# Tuning a nanobody against a DUF4440 domain-containing protein

The target was a DUF4440 domain-containing protein from Eubacteriales Family XII. Incertae Sedis, possibly just one domain of it.

Target sequence: MERSLDQIRKDIDKGNAKWIQAWKNQDSVALSNAFHPNGAILTDGGAMMHGRKEIAEGIGQTMKRIGRAVFTIETIDVYHVDGDIYEKGKYTLTTEHTEDSSGNFVVVWKYGEDGELYFYRDIGI

Starting nanobody: QVQLQESGGGLVQAGGSLRLSCAVSGITISKAALYWYRQAPGKQRELVAIIRSGDRTNYADSAKGRFTISRDNTKNTVYLQMDNLKPEDTAVYYCNAKEYRFGYWGQGTQVTVSS

Modelled complex:
């Protein structure tokens, strides 16, 4: 079933809320479950965490190092082209143990077989 | 706790060489992106060199052919070999490591190149 852009935007907001809450709670399992089973994080170092297990393990180590993290997310553009859903946005980030930061992001989203929208590719820039 | 400590800076005559080191503790550098930046007085901090996973490297135009970034994963240390130094290379050089979206900075080391 095709979904409207309004519905896709609401589903993106729901997924971003899961992201924000997982970082705030230092809950790497909750974070990994916000990703599609075949989802991946591509880091600036070129390493990839592929699949929920690698994401939970890798991000879990990061959460221990940085402490509690508070993201804000502002969606700027959403593109739905040939079944692909792309979000361009801005984030801010405050942590216990690192400098505050902010920046732009691009995320690819994918609906799962359960009809829920998941992070599919999180591209660190 | 993550710490980056730069060393190897100093005063050198134009045409000379220096090797900067950045000792990293608290994260494993083999999976991180490592950067050297520099900041001259009155200027913005600028990127000099990057080394990524798989030892892929990138350089600013001002550094190409003269500077080499490298790392030793067994010592968890990243290096910047600087050859044919020029007075305009005078700056504080900073090591930076990024893990996902989280960056860590060293305190910097001064490089002064006299004519």
């Amino acid at each position: 079933m095709e979904r409207s852009l309004d519905q896709i935007r609401k589903d993106i907001d729901k997924g971003n809320a899961k992201w924000i809450q997982a970082w705030k709670n230092q809950d790497s399992v909750a974070l990994s479950n916000a990703f599609h089973p075949n989802g991946a994080i591509l880091t600036d170092g070129g390493a990839m965490m592929h699949g929920r297990k690698e994401i939970a393990e890798g991000i879990g180590q990061t959460m221990k190092r940085i402490g509690r993290a508070v993201f804000t997310i502002e969606t700027i553009d959403v593109y739905h082209v040939d079944g692909d859903i792309y979000e361009k946005g801005k984030y801010t980030l405050t942590t216990e143990h690192t400098e505050d930061s902010s920046g732009n992001f691009v995320v690819v989203w994918k609906y799962g077989e359960d009809g829920e929208l998941y992070f599919y590719r999180d591209i660190g820039i | 706790q993550v710490q980056l400590q730069e060393s190897g800076g100093g005063l050198v005559q134009a045409g000379g060489s220096l090797r900067l080191s950045c000792a990293v503790s608290g994260i494993t550098i083999s999976k991180a992106a490592l950067y050297w930046y520099r900041q001259a007085p009155g200027k913005q901090r600028e990127l000099v060199a990057i080394i990524r996973s798989g030892d892929r490297t990138n350089y600013a135009d001002s550094a190409k052919g003269r500077f080499t970034i490298s790392r030793d994963n067994t010592k968890n240390t990243v290096y910047l070999q600087m050859d044919n130094l020029k007075p305009e290379d005078t700056a504080v050089y900073y090591c930076n490591a990024k893990e996902y979206r989280f960056g860590y900075w060293g305190q910097g080391t001064q490089v002064t190149v006299s004519s």

Residues are numbered sequentially along each chain, without an antibody numbering scheme. All structures and effects on binding were computed, not measured.

The site included a largely hydrophobic patch, formed by the target's helix residues Trp19, Trp23, Ile59 and Ile66 and strand residues Ile41, Phe71, Tyr91 and Leu93. Alongside it lay the charged Asp122 and Arg65 and a loop bearing Asp44 and Gly45. In the starting model, the binder's CDR3 loop placed Tyr100, Arg101 and Phe102 on the patch, while its Ala33, Tyr35 and Arg52 met the target's Asp44.

## Round 1: I27V/K31G/R101Y

I27V/K31G/R101Y ranked higher than the start and was carried forward. In CDR3, Arg101 had packed on the target's Tyr91 and formed a salt bridge with Asp122. Tyr101 hydrogen-bonded to that aspartate and lay against Trp19, Phe71, Tyr91 and Gly124. In CDR1, Val27 lost contact with the target's Arg65, and Gly31 only grazed the surface. An aromatic ring with a polar tip plausibly suited this patch, though the three changes were not separated.

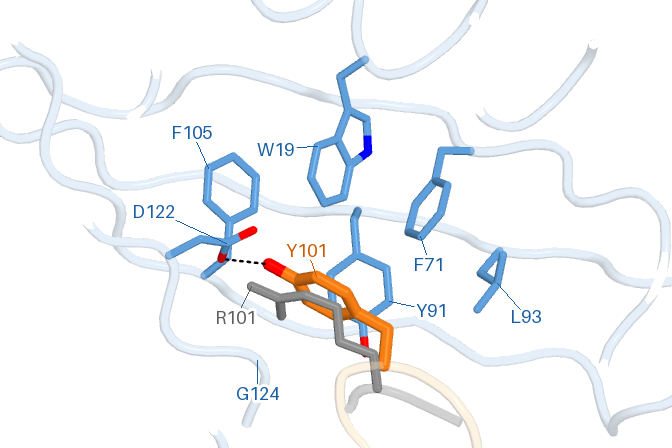
R101Y among the target's Trp19, Phe71, Tyr91 and Asp122, with the old side chain gray, the new one orange and target residues blue. Throughout, dashed lines are the polar contacts of just the one model drawn; the text follows the consensus of the predictions, so the two can differ.

## Round 2: Y104K

Y104K was predicted to impair binding and was dropped. Tyr104 in CDR3 had rested on the target's Thr98, and the lysine variant could not be docked with confidence. In this setting, a flexible, charged chain may have replaced the flat ring poorly.

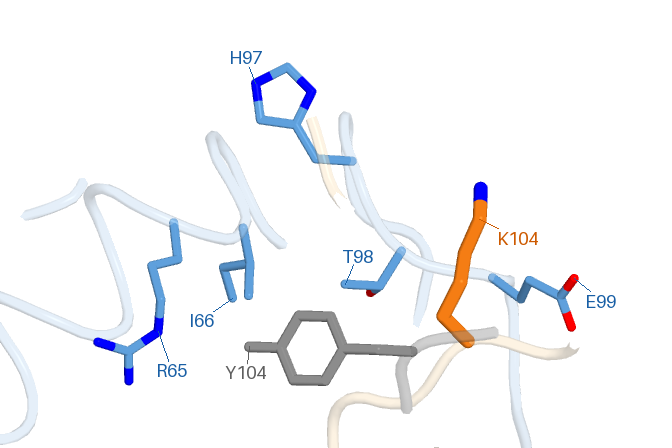
Y104K near the target's His97, Thr98 and Glu99.

## Round 3: G26S/Y101F/Y104Q

With G26S/Y101F/Y104Q, predicted affinity fell sharply. No reliable complex emerged. Phe101 lacked the hydroxyl for bonding to the target's Asp122, Gln104 gave up the ring that had met Thr98, and Ser26 added a side chain near Arg65. Any of these could have contributed.

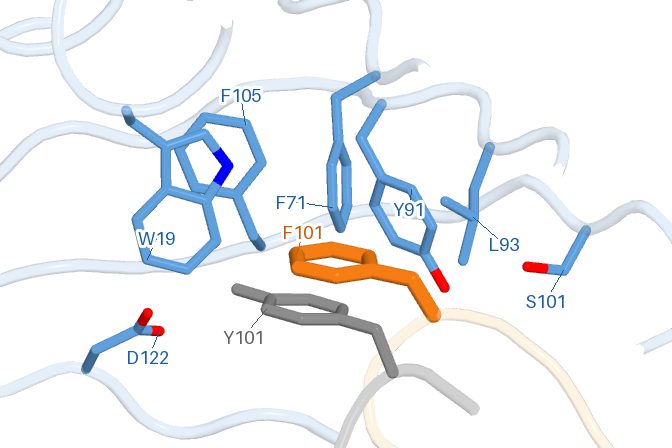
Y101F, laid onto the earlier design's pose, beside the target's Trp19, Tyr91 and Asp122.

## Round 4: S30D/S53T/Y101Q

S30D/S53T/Y101Q ranked lower than the best design so far. Its placement was uncertain, leaving only the old contacts as a guide. Ser53 in CDR2 had hydrogen-bonded to the backbone of the target's Asp44, and Asp30 introduced a negative charge near that same loop. Gln101 removed a ring from the aromatic patch.

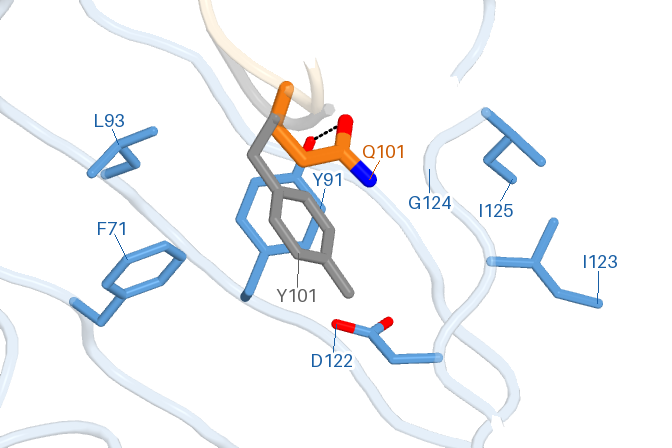
Y101Q near the target's Phe71, Tyr91 and Asp122.

## Round 5: G31N/Y101F/Y104K

The predicted effect of G31N/Y101F/Y104K was strongly negative. The model settled on no clear arrangement. Besides repeating round 2's lysine, this variant removed the hydroxyl at binder position 101 and added bulk where Gly31 had skimmed the target's Thr43, Gly45 and Ala47.

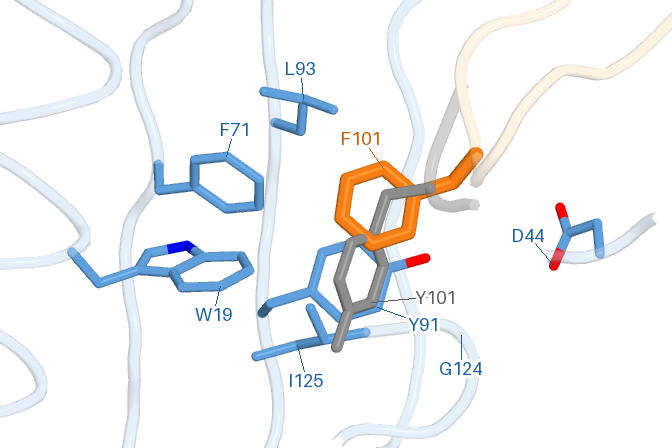
Y101F with the target's Trp19, Phe71 and Tyr91.

## Round 6: A32Y/A33G/Y101V

A32Y/A33G/Y101V ranked far lower, with no trustworthy binding geometry. Valine offered neither the reach nor the hydroxyl of the binder's Tyr101. In CDR1, Gly33 lacked the methyl group that had touched the target's Asp44, while Tyr32 put a large ring near Gly45. Their individual costs remained unknown.

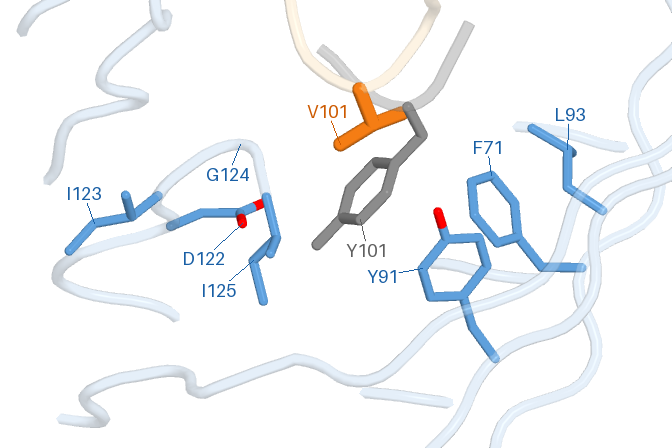
Y101V near the target's Phe71, Tyr91 and Leu93.

## Round 7: A32L

Predicted affinity rose with A32L, which joined the best design so far. Like the alanine before it, Leu32 in CDR1 scarcely reached the target's Gly45, although the binder's Glu99 gained packing on Thr62. Direct contacts did not explain the gain; leucine may have steadied the binder's own loops.

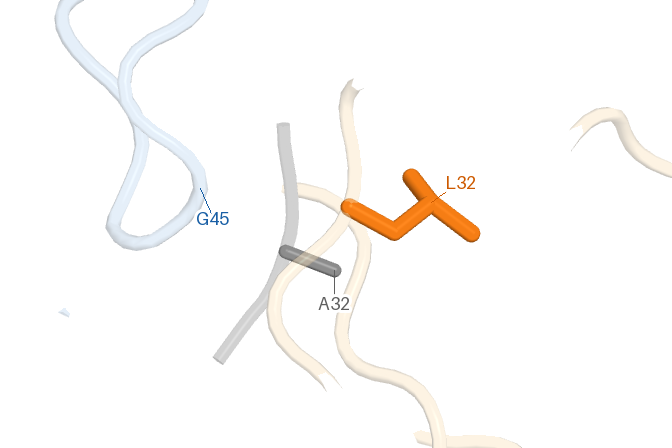
A32L beside the target's Gly45.

## Round 8: Y35W/S53T/G103T

Y35W/S53T/G103T was predicted to impair binding and was set aside. The binder's Tyr35 had hydrogen-bonded to the target's Asp44, which Trp35 merely brushed. Thr53 packed on Gly45 but kept only one of serine's hydrogen bonds to it. Thr103 gained a backbone bond with the target's Glu99. The polar losses at the Asp44 loop may have outweighed the new contacts.

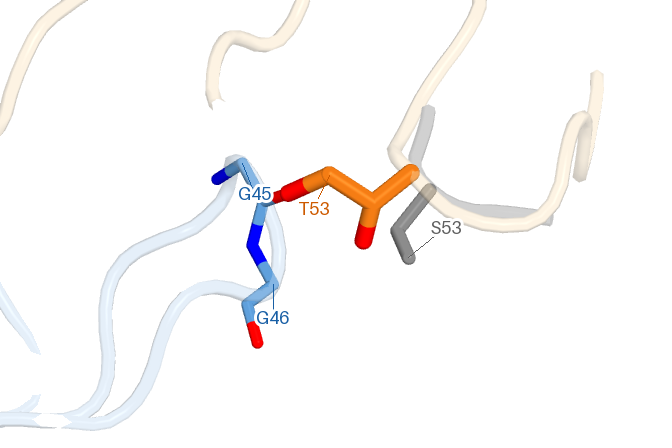
S53T beside the target's Gly45 and Gly46.

## Round 9: G26L/G103L/Y104P

Predicted affinity dropped steeply with G26L/G103L/Y104P. The variant had no well-defined position on the target. Leucines replaced two flexible binder glycines, and proline displaced the ring that had lain on the target's Thr98. Restricting adjacent backbone positions could have distorted CDR3.

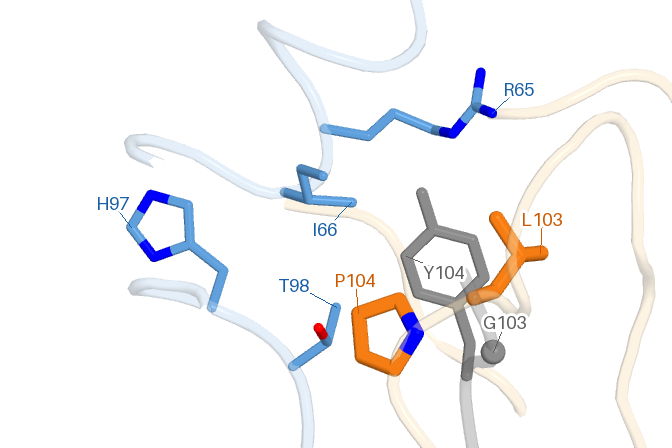
Y104P and G103L near the target's Arg65, Ile66 and Thr98.

## Round 10: F102L

F102L ranked much lower. At the tip of CDR3, Phe102 had packed against the target's Trp23, Thr62, Ile66, Phe71, Leu93 and Thr95. Leu102 retained only Ile66 and Leu93. Its neighbours found new backbone hydrogen bonds, but the binder's Trp105 lost hold of the target's Glu99. This lone change suggested that the pocket needed a broad ring, and that hydrophobicity alone was insufficient.

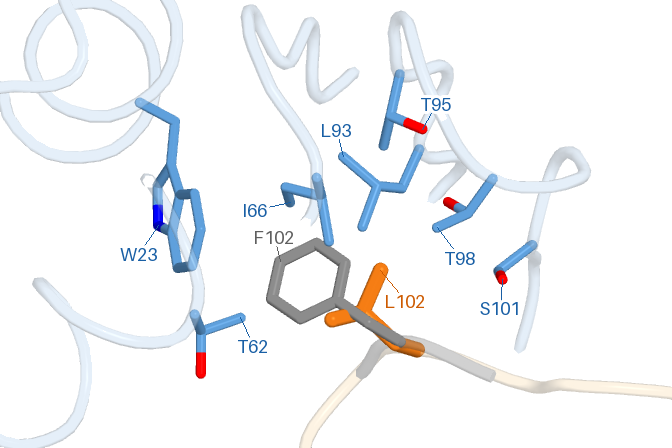
F102L among the target's Trp23, Ile66, Leu93 and Thr95.

## Round 11: E99L/Y100F/Y101K

E99L/Y100F/Y101K had a large negative predicted effect. No dependable model of the complex resulted. The binder's Glu99 had formed a salt bridge with the target's Arg65 and a hydrogen bond with Thr62, both impossible for leucine's side chain. Both tyrosine hydroxyls facing Asp122 also disappeared, so several polar anchors went at once.

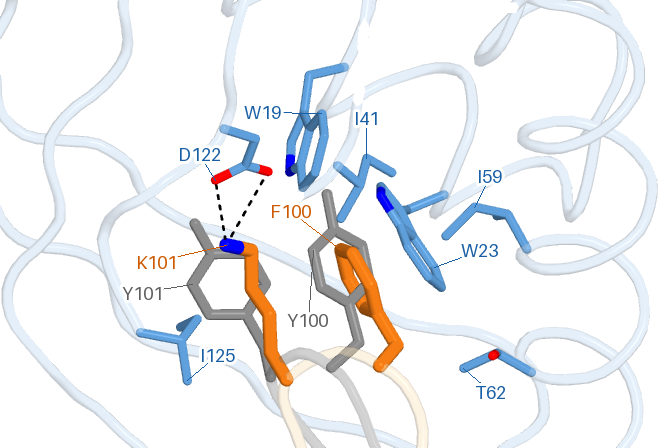
Y100F and Y101K near the target's Trp19, Trp23, Ile41 and Asp122.

## Round 12: G31R/G103R/Y104K

G31R/G103R/Y104K left predicted affinity about level and was not adopted. Arg31 packed on the target's Ala47, and Arg103 made a backbone hydrogen bond with the target's Glu99. Lys104 traded tyrosine's packing on Thr98 for a bond to the backbone of His97, a residue the binder's Gln1 also engaged. These contacts may have offset the cost seen in round 2, so tyrosine at 104 appeared replaceable in some settings.

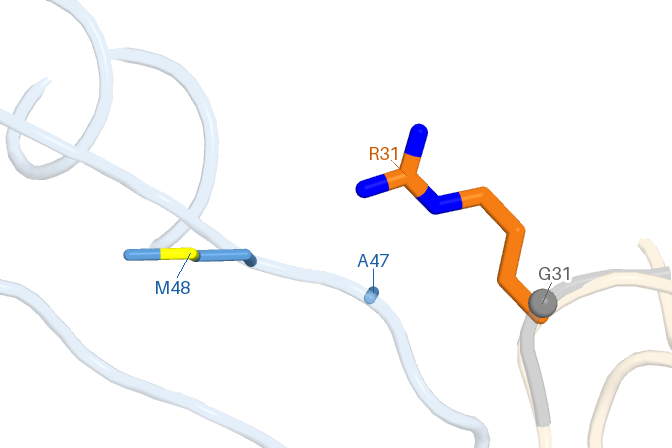
G31R beside the target's Ala47 and Met48.

## Round 13: R52K/S53G/N58E

R52K/S53G/N58E was predicted to improve binding and became the best design so far. All three changes lay in CDR2. Lys52 preserved arginine's salt bridge with the target's Asp44 and added packing against it. Gly53 bonded backbone to backbone with Asp44, whereas Ser53 had most recently engaged Gly45. Glu58, like the asparagine, made no lasting contact. A closer fit to the loop may have compensated for losing the binder's Tyr35 bond to Asp44, but no single change could be credited.

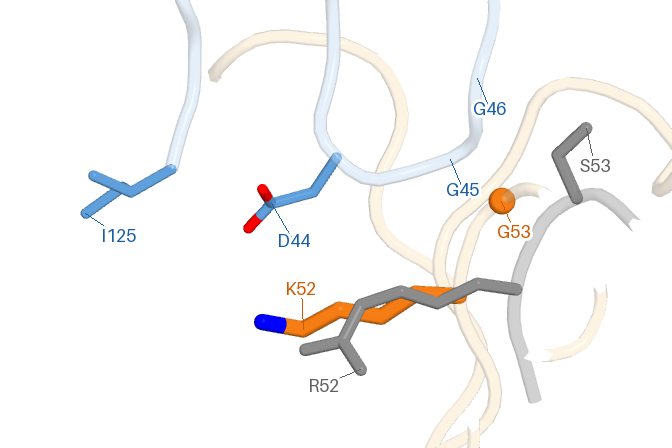
S53G and R52K beside the target's Asp44, Gly45 and Gly46.

## Round 14: Y101Q

Y101Q on its own ranked lower. Gln101 still packed on the target's Tyr91 and now hydrogen-bonded to it, but lost tyrosine's contacts with Trp19, Phe71 and Asp122. The binder's neighbouring Tyr100 also slipped off Trp23 and Ile59. Tyrosine's ring and hydroxyl therefore seemed to help seat the wider loop.

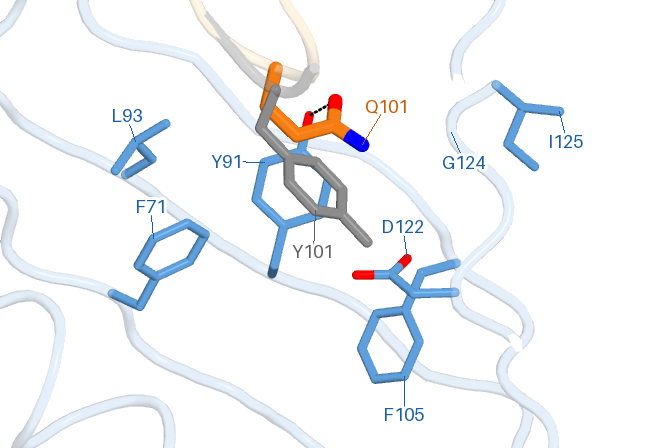
Y101Q with the target's Phe71, Tyr91 and Asp122.

## Round 15: G31A/G53L/E99M

For G31A/G53L/E99M, the predicted effect was markedly negative. The binding mode remained unresolved. Methionine could not reproduce the salt bridge from the binder's Glu99 to the target's Arg65. Ala31 and Leu53 also added bulk beside the Asp44 loop, so lost charge pairing and crowding were both possible causes.

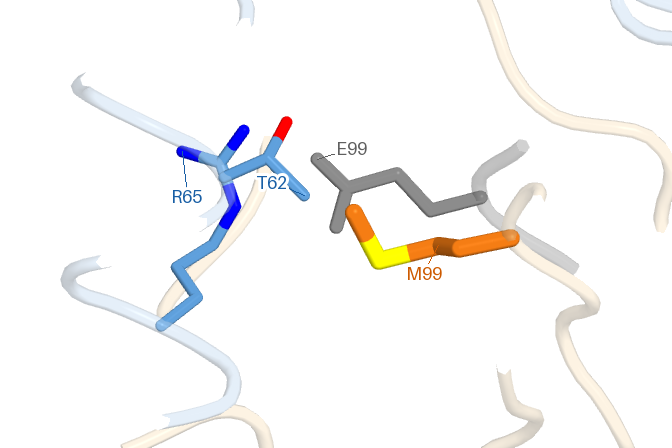
E99M, laid onto the earlier design's pose, near the target's Thr62 and Arg65.

## Round 16: K52Q

K52Q was predicted to impair binding severely. Neutral Gln52 left the target's Asp44, instead hydrogen-bonding to Thr43 and the backbones of Gly45 and Met48, and packing on Ala47 and Met48. The binder's Gly53 lost its bond to Asp44, although Lys98 formed a salt bridge there. A positive charge at 52 apparently mattered more than all these new contacts.

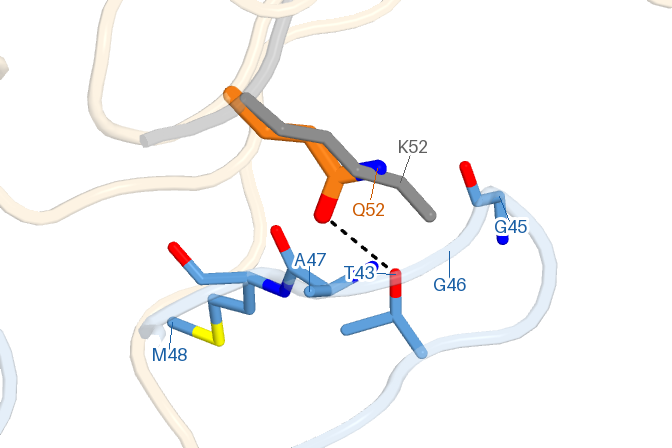
K52Q, with the old binder laid onto the new pose, near the target's Thr43, Gly45, Ala47 and Met48.

## Round 17: V27I/L32A/Y101R

V27I/L32A/Y101R ranked far below the best design so far. It restored three starting residues and produced no convincing docked structure. It undid round 7's leucine, altered Val27, which by now packed on the target's Arg65, and removed the ring touching Trp19 and Phe71. The result agreed with the earlier gains without apportioning them.

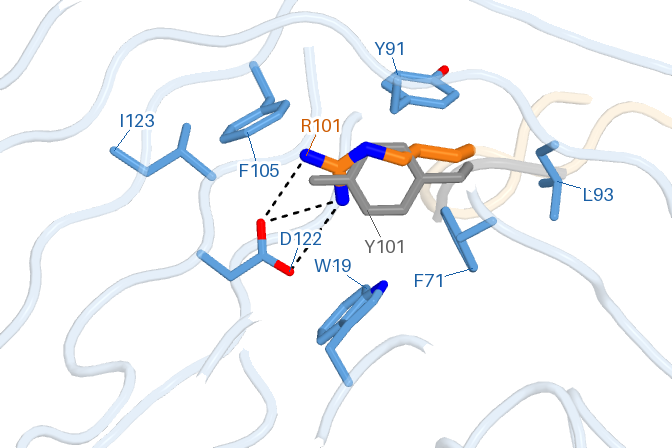
Y101R among the target's Trp19, Phe71, Tyr91 and Asp122.

## The resulting design

The best design overall came from round 13 and carried I27V/K31G/A32L/R52K/S53G/N58E/R101Y. It ranked far higher than the start, and its interface was predicted with confidence.

Final nanobody: QVQLQESGGGLVQAGGSLRLSCAVSGVTISGLALYWYRQAPGKQRELVAIIKGGDRTEYADSAKGRFTISRDNTKNTVYLQMDNLKPEDTAVYYCNAKEYYFGYWGQGTQVTVSS

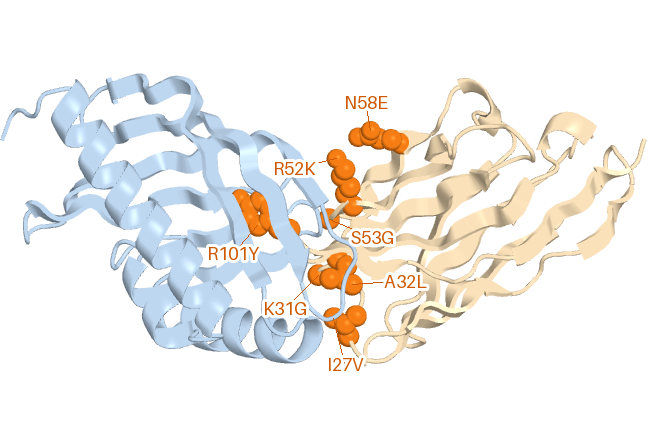
The whole final complex, with the target pale blue, the binder pale orange and side chains that differ from the start as orange spheres.

## What this target wants from a binder

The predictions favor an aromatic CDR3 tip on the hydrophobic patch. Binder position 102 preferred phenylalanine to leucine in the pocket lined by the target's Trp23, Ile66 and Leu93. Position 101 did best with tyrosine, packing on Trp19, Phe71 and Tyr91 while hydrogen-bonding to Asp122. The binder's Tyr100 similarly combined packing with a bond to Asp122, though it was never changed alone.

Around that core, the models favor complementary charges: a positive side chain at binder position 52 for the target's Asp44 and, on less direct evidence, glutamate at 99 for Arg65. Leucine at 32 helped with little direct contact, while the glycines at 31 and 53 were never assessed separately.

The predictions argue against shrinking the CDR3 tip's rings, neutralizing position 52, or replacing Tyr104 with lysine alone. They also caution against accepting new peripheral contacts at the expense of these anchors.